Client: The surface I want covered lies on the STAS/SEC14 domain-containing protein from Colwelliaceae. It is built from target helix residues Leu30 to His37, Tyr62 to Ser67 and Ala95 to Asp100, plus the loop at Ser70 to Ala72. Greasy side chains such as Leu30, Leu66 and Leu96 sit beside acidic Glu31, Asp34 and Glu63.
Target sequence: MKHRLSFGQFNLLSNNIVEVVVDEGIVMDLEMVDECHHFIQSRFCNNFAMLINKVNHYTYSYEAKLSVASYAHLKAIAFVYYSKEAQQISNNLQALRAIDKWNCRVFSGLELGWQQAYNWLQSELQTVKIKVE
Starting binder, 78 residues: SRRRFEVLALTPARDRRGRIVLKAELLRFFKGSGEPRVITALVPPSEEPELYAALLEYSGISREALDRLFEEFRREAQ

The predicted pose of the binder on its target:
């Protein structure tokens, strides 16, 4: 099921996995991050994962870099890239947010990476950890 | 744009590459949410000058005061 936000499309691939496709030329800002946050909170109250499909070229405002991927219950992020520039932008974000220790992996969309990303996200969501209460 | 962050702490640190960076601990307030999220960022001032300047503005700490913290950090970290 596809949902349209002001800056891109969100495709619910399963009950707990969402694909995000940001529109060409977008500079993600704090209002777009708020819109995204509201959508995610309304759809996922348990463990979930994100597939970031970087088929279009987009960047981030300096403030938005502080806010992306800040969701309760986010277990894994897969980045699917179609260019080295998109990969570098994501690498800079990961370095900036390194203390947050995102569970993330990078896949090349030019080498069947979309399916590999989806399969990896499913695997990460099915991992069971024993918790002491 | 309205204020979306509260600064909890700004501390000189080193990233994984050994660069001296500003470690920023923040509360992020999302529109329409009752609970803020804690964010920690490692900000290299030379590569992220706009973000560095924004963090000074959010915190109200003077550039001179922060420069002194970095000078002391470099001296002690050698």
């Amino acid at each position: 099921m596809k949902h349209r936000l002001s800056f891109g499309q969100f495709n619910l691939l399963s009950n707990n996995i969402v694909e995000v496709v940001v529109d060409e030329g977008i500079v993600m800002d704090l209002e777009m991050v708020d819109e995204c946050h509201h959508f995610i909170q309304s759809r996922f109250c348990n463990n979930f994962a994100m597939l970031i499909n970087k088929v279009n070229h987009y960047t981030y405002s300096y403030e938005a870099k502080l806010s992306v991927a800040s969701y309760a219950h986010l277990k894994a992020i897969a980045f699917v890239y179609y260019s080295k520039e998109a990969q570098q932008i994501s690498n800079n974000l990961q370095a900036l947010r390194a203390i947050d220790k995102w569970n993330c992996r990078v896949f090349s969309g030019l080498e069947l990476g979309w399916q590999q990303a989806y399969n990896w996200l499913q695997s990460e969501l099915q991992t069971v950890k024993i918790k002491v209460e | 744009s309205r204020r979306r962050f509260e600064v909890l702490a700004l501390t000189p640190a080193r990233d994984r590459r050994g660069r001296i960076v500003l470690k920023a601990e923040l509360l992020r307030f999302f529109k329409g949410s009752g609970e803020p999220r804690v964010i920690t960022a490692l900000v290299p001032p030379s590569e992220e000058p706009e973000l560095y300047a924004a963090l000074l503005e959010y915190s109200g700490i003077s550039r001179e005061a922060l420069d002194r913290l970095f000078e002391e950090f470099r001296r002690e970290a050698q």

Consultant: The binder lays strands and loops over that mixed surface, and its first helix leans on target Tyr62. Everything said here about structure and binding comes out of computer prediction; none of it has been measured. Each edit is judged against the incumbent, the best design so far, and is kept only if predicted binding improves.

Client: Ser33 sits in a binder loop, lightly touching target His37 and Gln41. Is p.Ser33Thr a favourable change for binding the target?

Consultant: Neutral by prediction, neither favourable nor harmful, so the incumbent keeps Ser33. Thr33 still grazes His37 but loses Gln41, and the backbone hydrogen bond from binder Lys31 to target Asp34 disappears. One extra methyl group at the rim probably changes little.

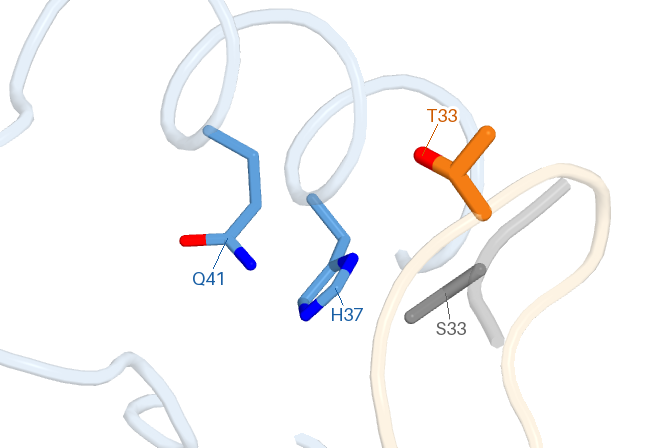
p.Ser33Thr near target His37 and Gln41, with the old side chain in gray, the new one in orange and the target in blue. Here and below, any dashes link polar atoms that lie close in one sampled model; the discussion ignores those that don't recur across predictions.

Client: Arg4, in a loop near the start of the binder, lies against target Leu30 and forms salt bridges with Glu31 and Asp34. Will p.Arg4Lys let the binder engage the target more strongly?

Consultant: No, about as strongly, according to the prediction, and Arg4 stays. Lys4 keeps Leu30 and the salt bridge with Asp34 but gives up Glu31; the Lys31 backbone hydrogen bond to Asp34 also goes. Retaining the positive charge probably preserves most of what matters.

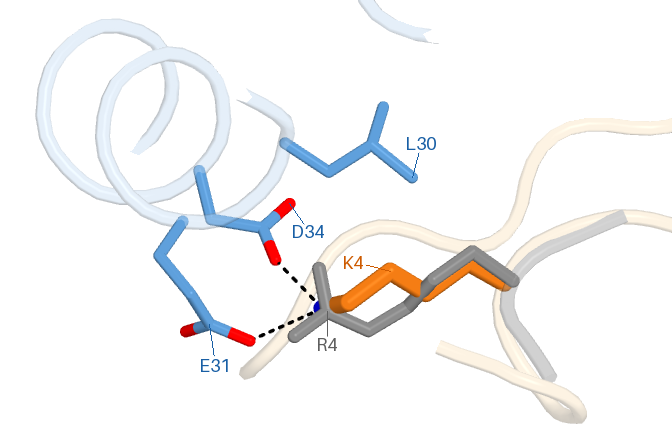
p.Arg4Lys beside target Leu30, Glu31 and Asp34.

Client: Arg37 opens the third strand and rests on target Ala72. Does p.Arg37Met reduce the binder's affinity for the target?

Consultant: No, the predicted affinity is left as it is, and the incumbent is unchanged. Met37 shifts its contact to target Ser70 and Tyr71. The arginine makes no salt bridge here, so its charge is probably dispensable.

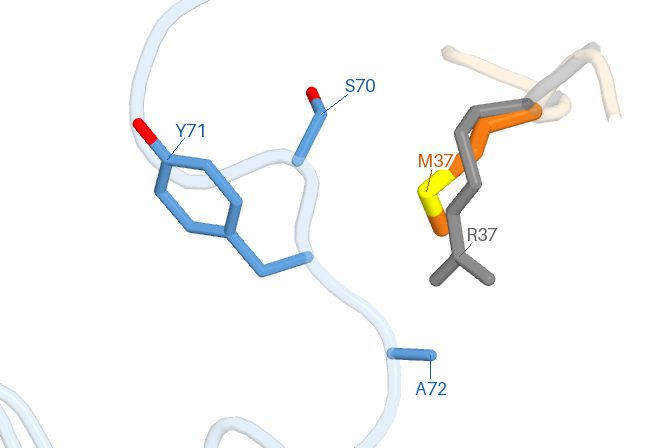
p.Arg37Met by target Ser70, Tyr71 and Ala72.

Client: Ala41, further along that strand, sits against target Leu96. Does the p.Ala41Phe mutant show enhanced affinity over the incumbent?

Consultant: No, it is greatly diminished in the prediction, and Ala41 remains. The model can no longer place the binder with confidence, so there are no new contacts to read. A likely reason is size: a large ring replaces a single methyl group where the two proteins meet closely.

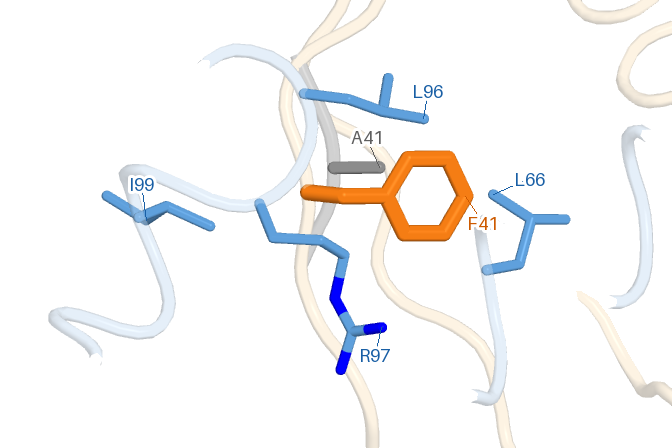
p.Ala41Phe facing target Leu66, Leu96, Arg97 and Ile99.

Client: Phe5, on the first strand, packs against target Leu30 and Leu66. Is the binder improved by p.Phe5Lys?

Consultant: It appears not; predicted binding worsens severely, and Phe5 is kept. Again no dependable placement emerges. A charged side chain is probably a poor substitute for an aromatic ring between two leucines, even with acidic residues nearby.

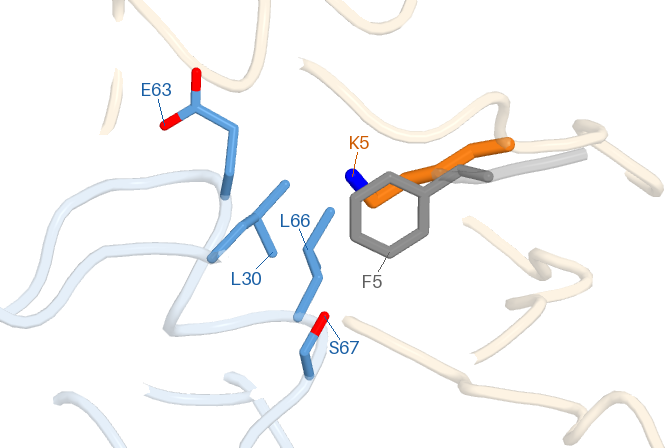
p.Phe5Lys near target Leu30, Glu63, Leu66 and Ser67.

Client: Leu69 is on the second helix, with no steady contact to the target. Is p.Leu69Ala favourable?

Consultant: Neutral, the prediction says, so Leu69 stays. Ala69 doesn't reach the target either, which probably explains why trimming the side chain leaves binding alone.

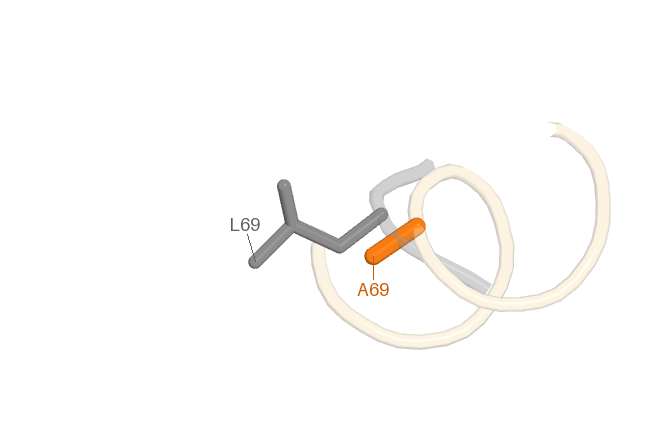
p.Leu69Ala, with no target residue close enough to be drawn.

Client: Ile39, in the middle of the third strand, touches target Leu66, Ser70 and Arg97. Will p.Ile39Val let the binder engage the target more strongly?

Consultant: Yes, more strongly, by a plain margin in the prediction. The edit is carried forward, and the incumbent now has Val39. Valine keeps Leu66 and Arg97 but drops Ser70, while binder Phe30 moves from Ser70 to Tyr71. A side chain one carbon shorter may simply fit better here; the contact list alone doesn't prove it.

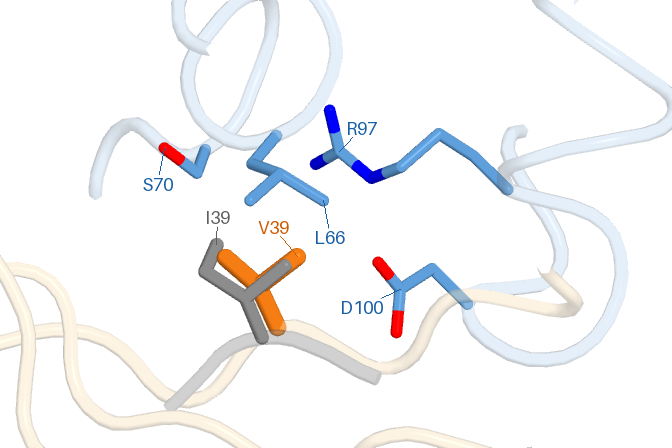
p.Ile39Val against target Leu66, Ser70, Arg97 and Asp100.

Client: Back to Phe5, still against target Leu30 and Leu66. Does p.Phe5Tyr, which keeps the ring and adds a hydroxyl, reduce the binder's affinity?

Consultant: Yes, it reduces the predicted affinity greatly, so Phe5 stays. Tyr5 holds on to Leu66 but loses Leu30. Elsewhere, Phe30 leaves Tyr71 and the Lys31 backbone hydrogen bond to Asp34 is lost. The added polar group probably sits badly in a greasy spot.

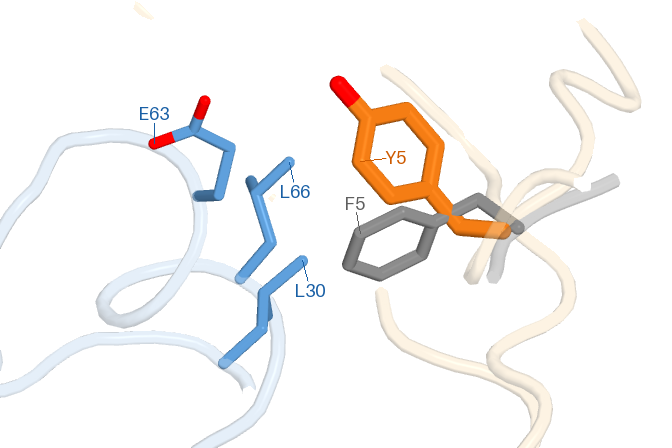
p.Phe5Tyr beside target Leu30, Glu63 and Leu66.

Client: Arg37 now rests on target Ser70 and Ala72. Does the p.Arg37Pro mutant show enhanced affinity over the incumbent?

Consultant: No, diminished, and by a wide margin in the prediction; Arg37 is retained. The modelled binder has no reliable position on the target. Since methionine is tolerated here, losing arginine is unlikely to be the problem. Proline's rigid backbone, a poor match for a strand, is the likelier cause.

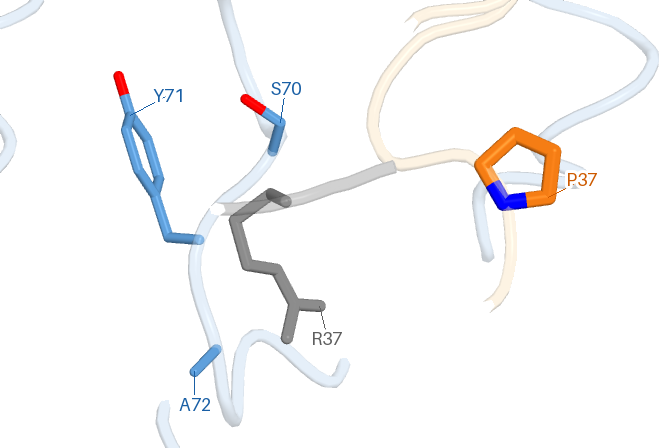
p.Arg37Pro laid onto the earlier design's pose, near target Ser70, Tyr71 and Ala72.

Client: Leu26, on the second strand, packs against target Leu66. Is the binder improved by p.Leu26Ala?

Consultant: It appears not; predicted binding barely moves, and Leu26 stays. Ala26 has no steady contact with the target, though the side chain of binder Thr40 gains a hydrogen bond to target Asp100. That gain may offset the loss, or Leu26 may contribute little.

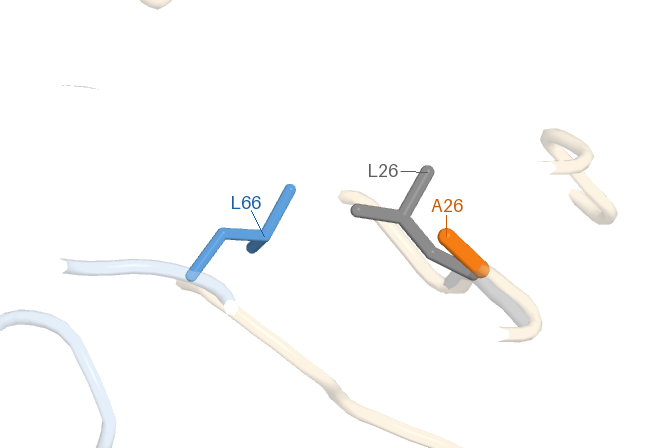
p.Leu26Ala opposite target Leu66.

Client: Phe30, in the loop after the second strand, lies against target Asp34, His37 and Tyr71. Is p.Phe30Asn a favourable change?

Consultant: Neutral in the prediction, so the incumbent keeps Phe30. Asn30 has no lasting contact. Binder Arg28 exchanges its salt bridge with Asp34 and hydrogen bond to Ser67 for a hydrogen bond to Ser70, and Lys31 loses its backbone hydrogen bond to Asp34. On contacts alone one would expect a penalty, and they don't explain its absence.

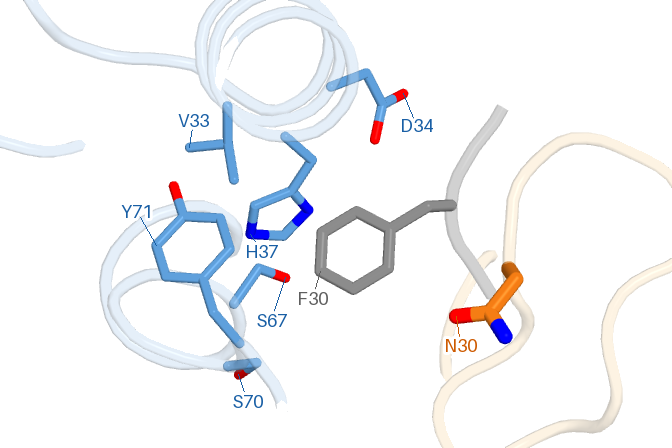
p.Phe30Asn around target Val33, Asp34, His37, Ser67, Ser70 and Tyr71.

Client: Leu42, late in the third strand, pairs backbone to backbone with target Leu96 and packs on Ile99. Will p.Leu42Phe let the binder engage the target more strongly?

Consultant: No, far less strongly, the prediction indicates, and Leu42 stays. Phe42 retains both contacts, and binder Lys23 even gains Ile99, while Phe30 lets go of Tyr71. The contacts don't account for so large a drop; the bulk of the ring is a possible cause.

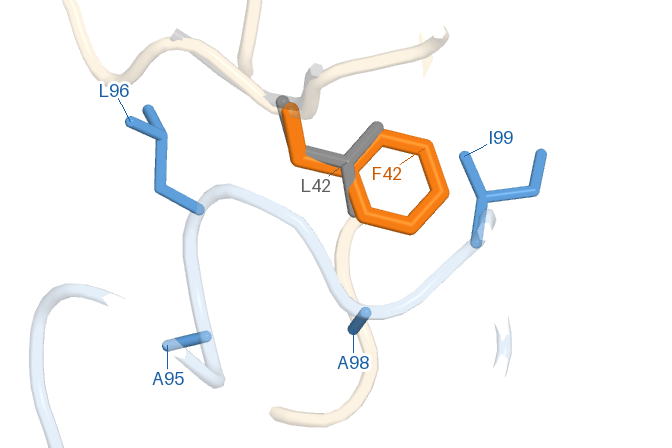
p.Leu42Phe near target Ala95, Leu96, Ala98 and Ile99.

Client: Its neighbour Thr40 packs on target Ile99, and its backbone hydrogen-bonds to Asp100. Does p.Thr40His reduce the binder's affinity?

Consultant: Yes, the predicted affinity falls sharply, so Thr40 remains. His40 keeps both contacts and adds a side-chain hydrogen bond to Asp100. However, Lys31 loses its salt bridge with Glu31 and its backbone hydrogen bond to Asp34, and Glu50 comes away from Tyr62. Perhaps the larger side chain disturbs the fit, at a cost one new hydrogen bond doesn't repay.

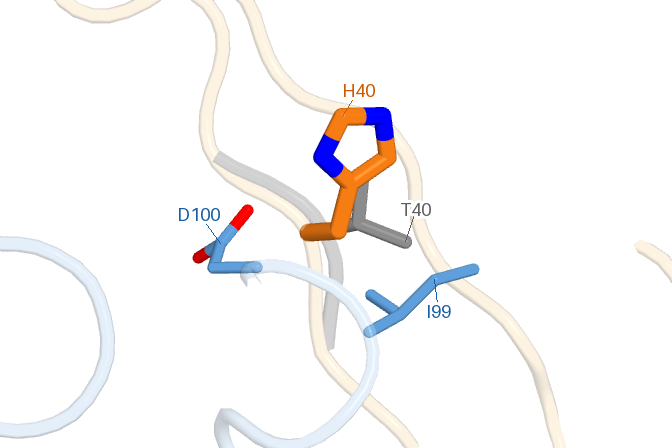
p.Thr40His beside target Ile99 and Asp100.

Client: At Phe5, still on target Leu30 and Leu66, does a p.Phe5Gln mutant show enhanced affinity over the incumbent?

Consultant: No, it is heavily diminished in the prediction, and Phe5 is kept. The model finds no convincing pose. Glutamine is polar but uncharged, so with lysine and tyrosine also failing, the likely requirement is a fully nonpolar ring.

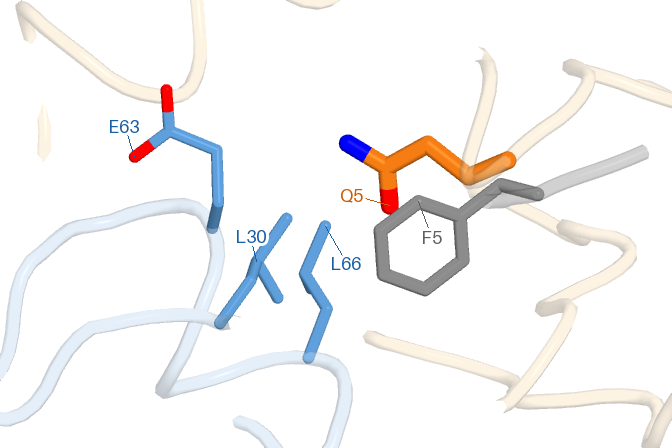
p.Phe5Gln near target Leu30, Glu63 and Leu66.

Client: Arg2, in the loop at the binder's start, has no steady contact. Is the binder improved by p.Arg2Tyr?

Consultant: It appears not; nothing much changes in the prediction, and Arg2 stays. Tyr2 does gain a hydrogen bond to target Asp34, but Lys31 loses its salt bridge with Glu31. One polar contact probably pays for the other.

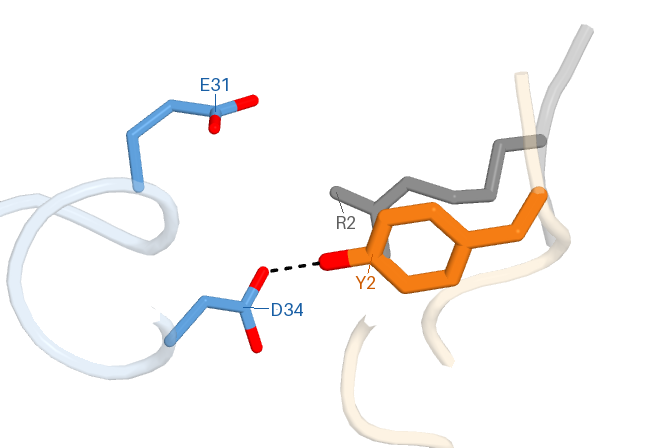
p.Arg2Tyr near target Glu31 and Asp34.

Client: Phe30 again, against target Asp34, His37 and Tyr71. Is p.Phe30Gln favourable?

Consultant: Neutral, as predicted, so Phe30 remains. Gln30 keeps only His37. Arg28 trades its Asp34 and Ser67 contacts for hydrogen bonds to Ser70 and the backbone of Leu66; Phe5 reaches Glu63, and Lys31 loses its salt bridge with Glu31. With asparagine also neutral, this loop probably doesn't depend on an aromatic ring.

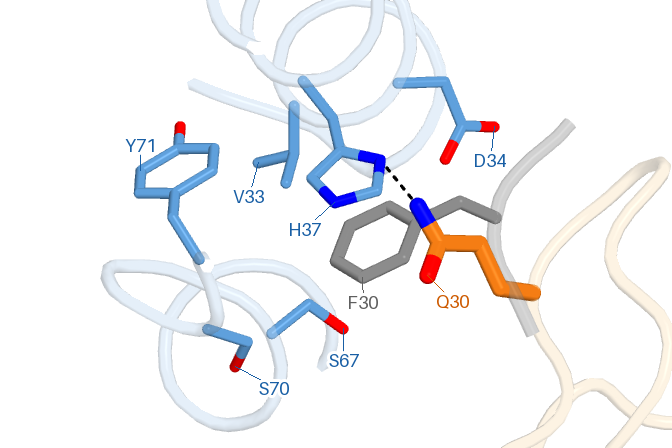
p.Phe30Gln around target Val33, Asp34, His37, Ser67, Ser70 and Tyr71.

Client: Glu48, on the first helix, forms a salt bridge with target Lys65. Will p.Glu48Ala let the binder engage the target more strongly?

Consultant: Yes, more strongly, plainly so in the prediction. The edit is carried forward, and the incumbent now has Val39 and Ala48. Ala48 touches nothing, but neighbouring Glu47 packs on and hydrogen-bonds to target Tyr62, and binder Tyr58 reaches Leu30. Against that, Phe30 loses Tyr71, and Leu51 loses Leu66 and Leu96. The new helix contacts may outweigh the lost salt bridge, though the tally is mixed.

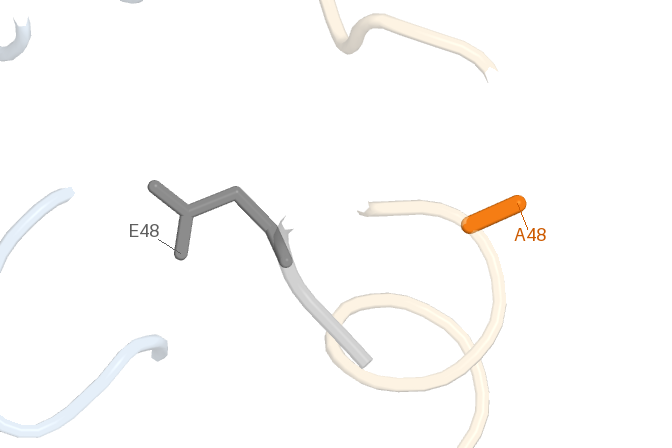
p.Glu48Ala, with the old binder laid onto the new pose and no target residue close enough to be drawn.

Client: Leu27, on the second strand, makes no steady contact with the target. Does p.Leu27Arg reduce the binder's affinity?

Consultant: No, the prediction leaves it as it is, and Leu27 stays. Arg27 finds no steady partner either, so the new charge probably has little to act on.

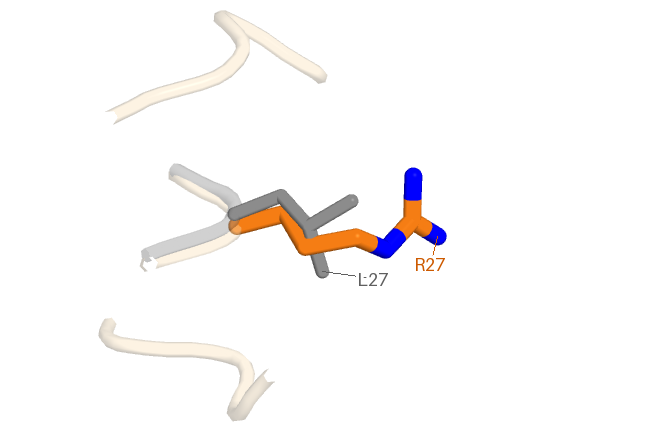
p.Leu27Arg, with no target residue close enough to be drawn.

Client: Tyr58, near the end of the first helix, now packs on target Leu30 and Glu63. Does the p.Tyr58Asn mutant show enhanced affinity over the incumbent?

Consultant: No, the predicted affinity is much diminished, and Tyr58 is retained. Asn58 reaches nothing steadily, and Glu47 loses both its packing and its hydrogen bond at Tyr62. A short polar side chain probably can't replace the ring's broad contact.

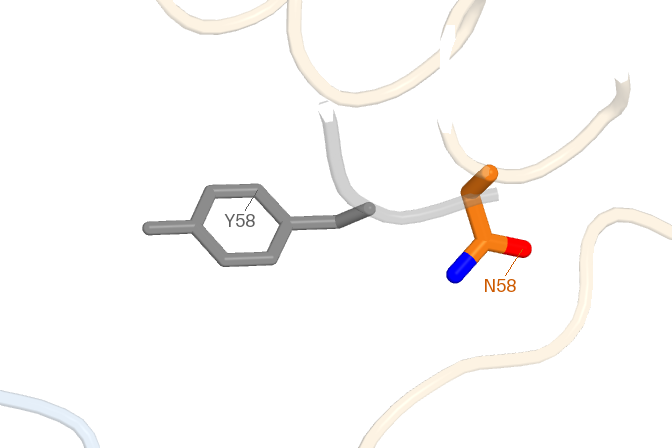
p.Tyr58Asn, with the old binder laid onto the new pose and no target residue close enough to be drawn.

Client: Which design stands as the overall best, then?

Consultant: The one carrying p.Ile39Val and p.Glu48Ala, predicted to bind far better than the starting design.
Best design: SRRRFEVLALTPARDRRGRIVLKAELLRFFKGSGEPRVVTALVPPSEAPELYAALLEYSGISREALDRLFEEFRREAQ

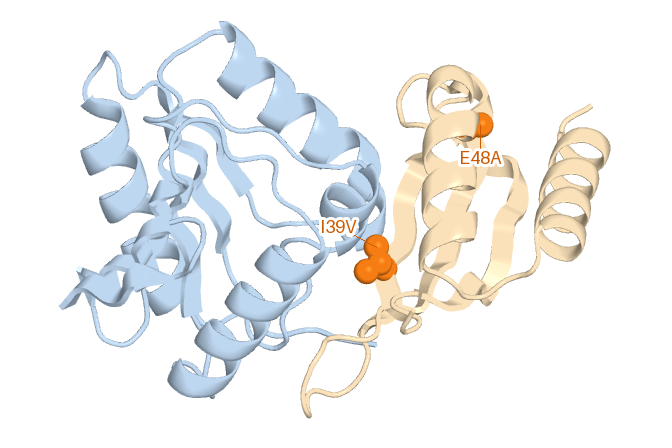
The whole complex, target in pale blue and binder in pale orange, with the side chains at the edited positions 39 and 48 as orange spheres.

Client: What does this target want from a binder?

Consultant: The predictions favor a nonpolar aromatic ring at position 5, against target Leu30 and Leu66; lysine, glutamine and even tyrosine all fare far worse. They favor a compact third strand: valine at 39, threonine at 40, alanine at 41 and leucine at 42, along target Leu66 and Leu96 to Asp100. Larger rings at 40, 41 or 42 are best avoided, as is proline at 37, where arginine and methionine do equally well.

On the first helix, they favor tyrosine at 58 over asparagine, and alanine at 48 over a glutamate that already had a salt bridge. Near acidic Glu31 and Asp34, a positive charge at position 4 suits the surface, and lysine serves about as well as arginine. Positions 2, 26, 27, 30, 33 and 69 tolerated the edits tried, so they offer freedom rather than obvious gains. The broader lesson is to protect the fit of the core before chasing extra polar contacts: a new hydrogen bond didn't rescue histidine at 40, and losing a salt bridge didn't hurt at 48.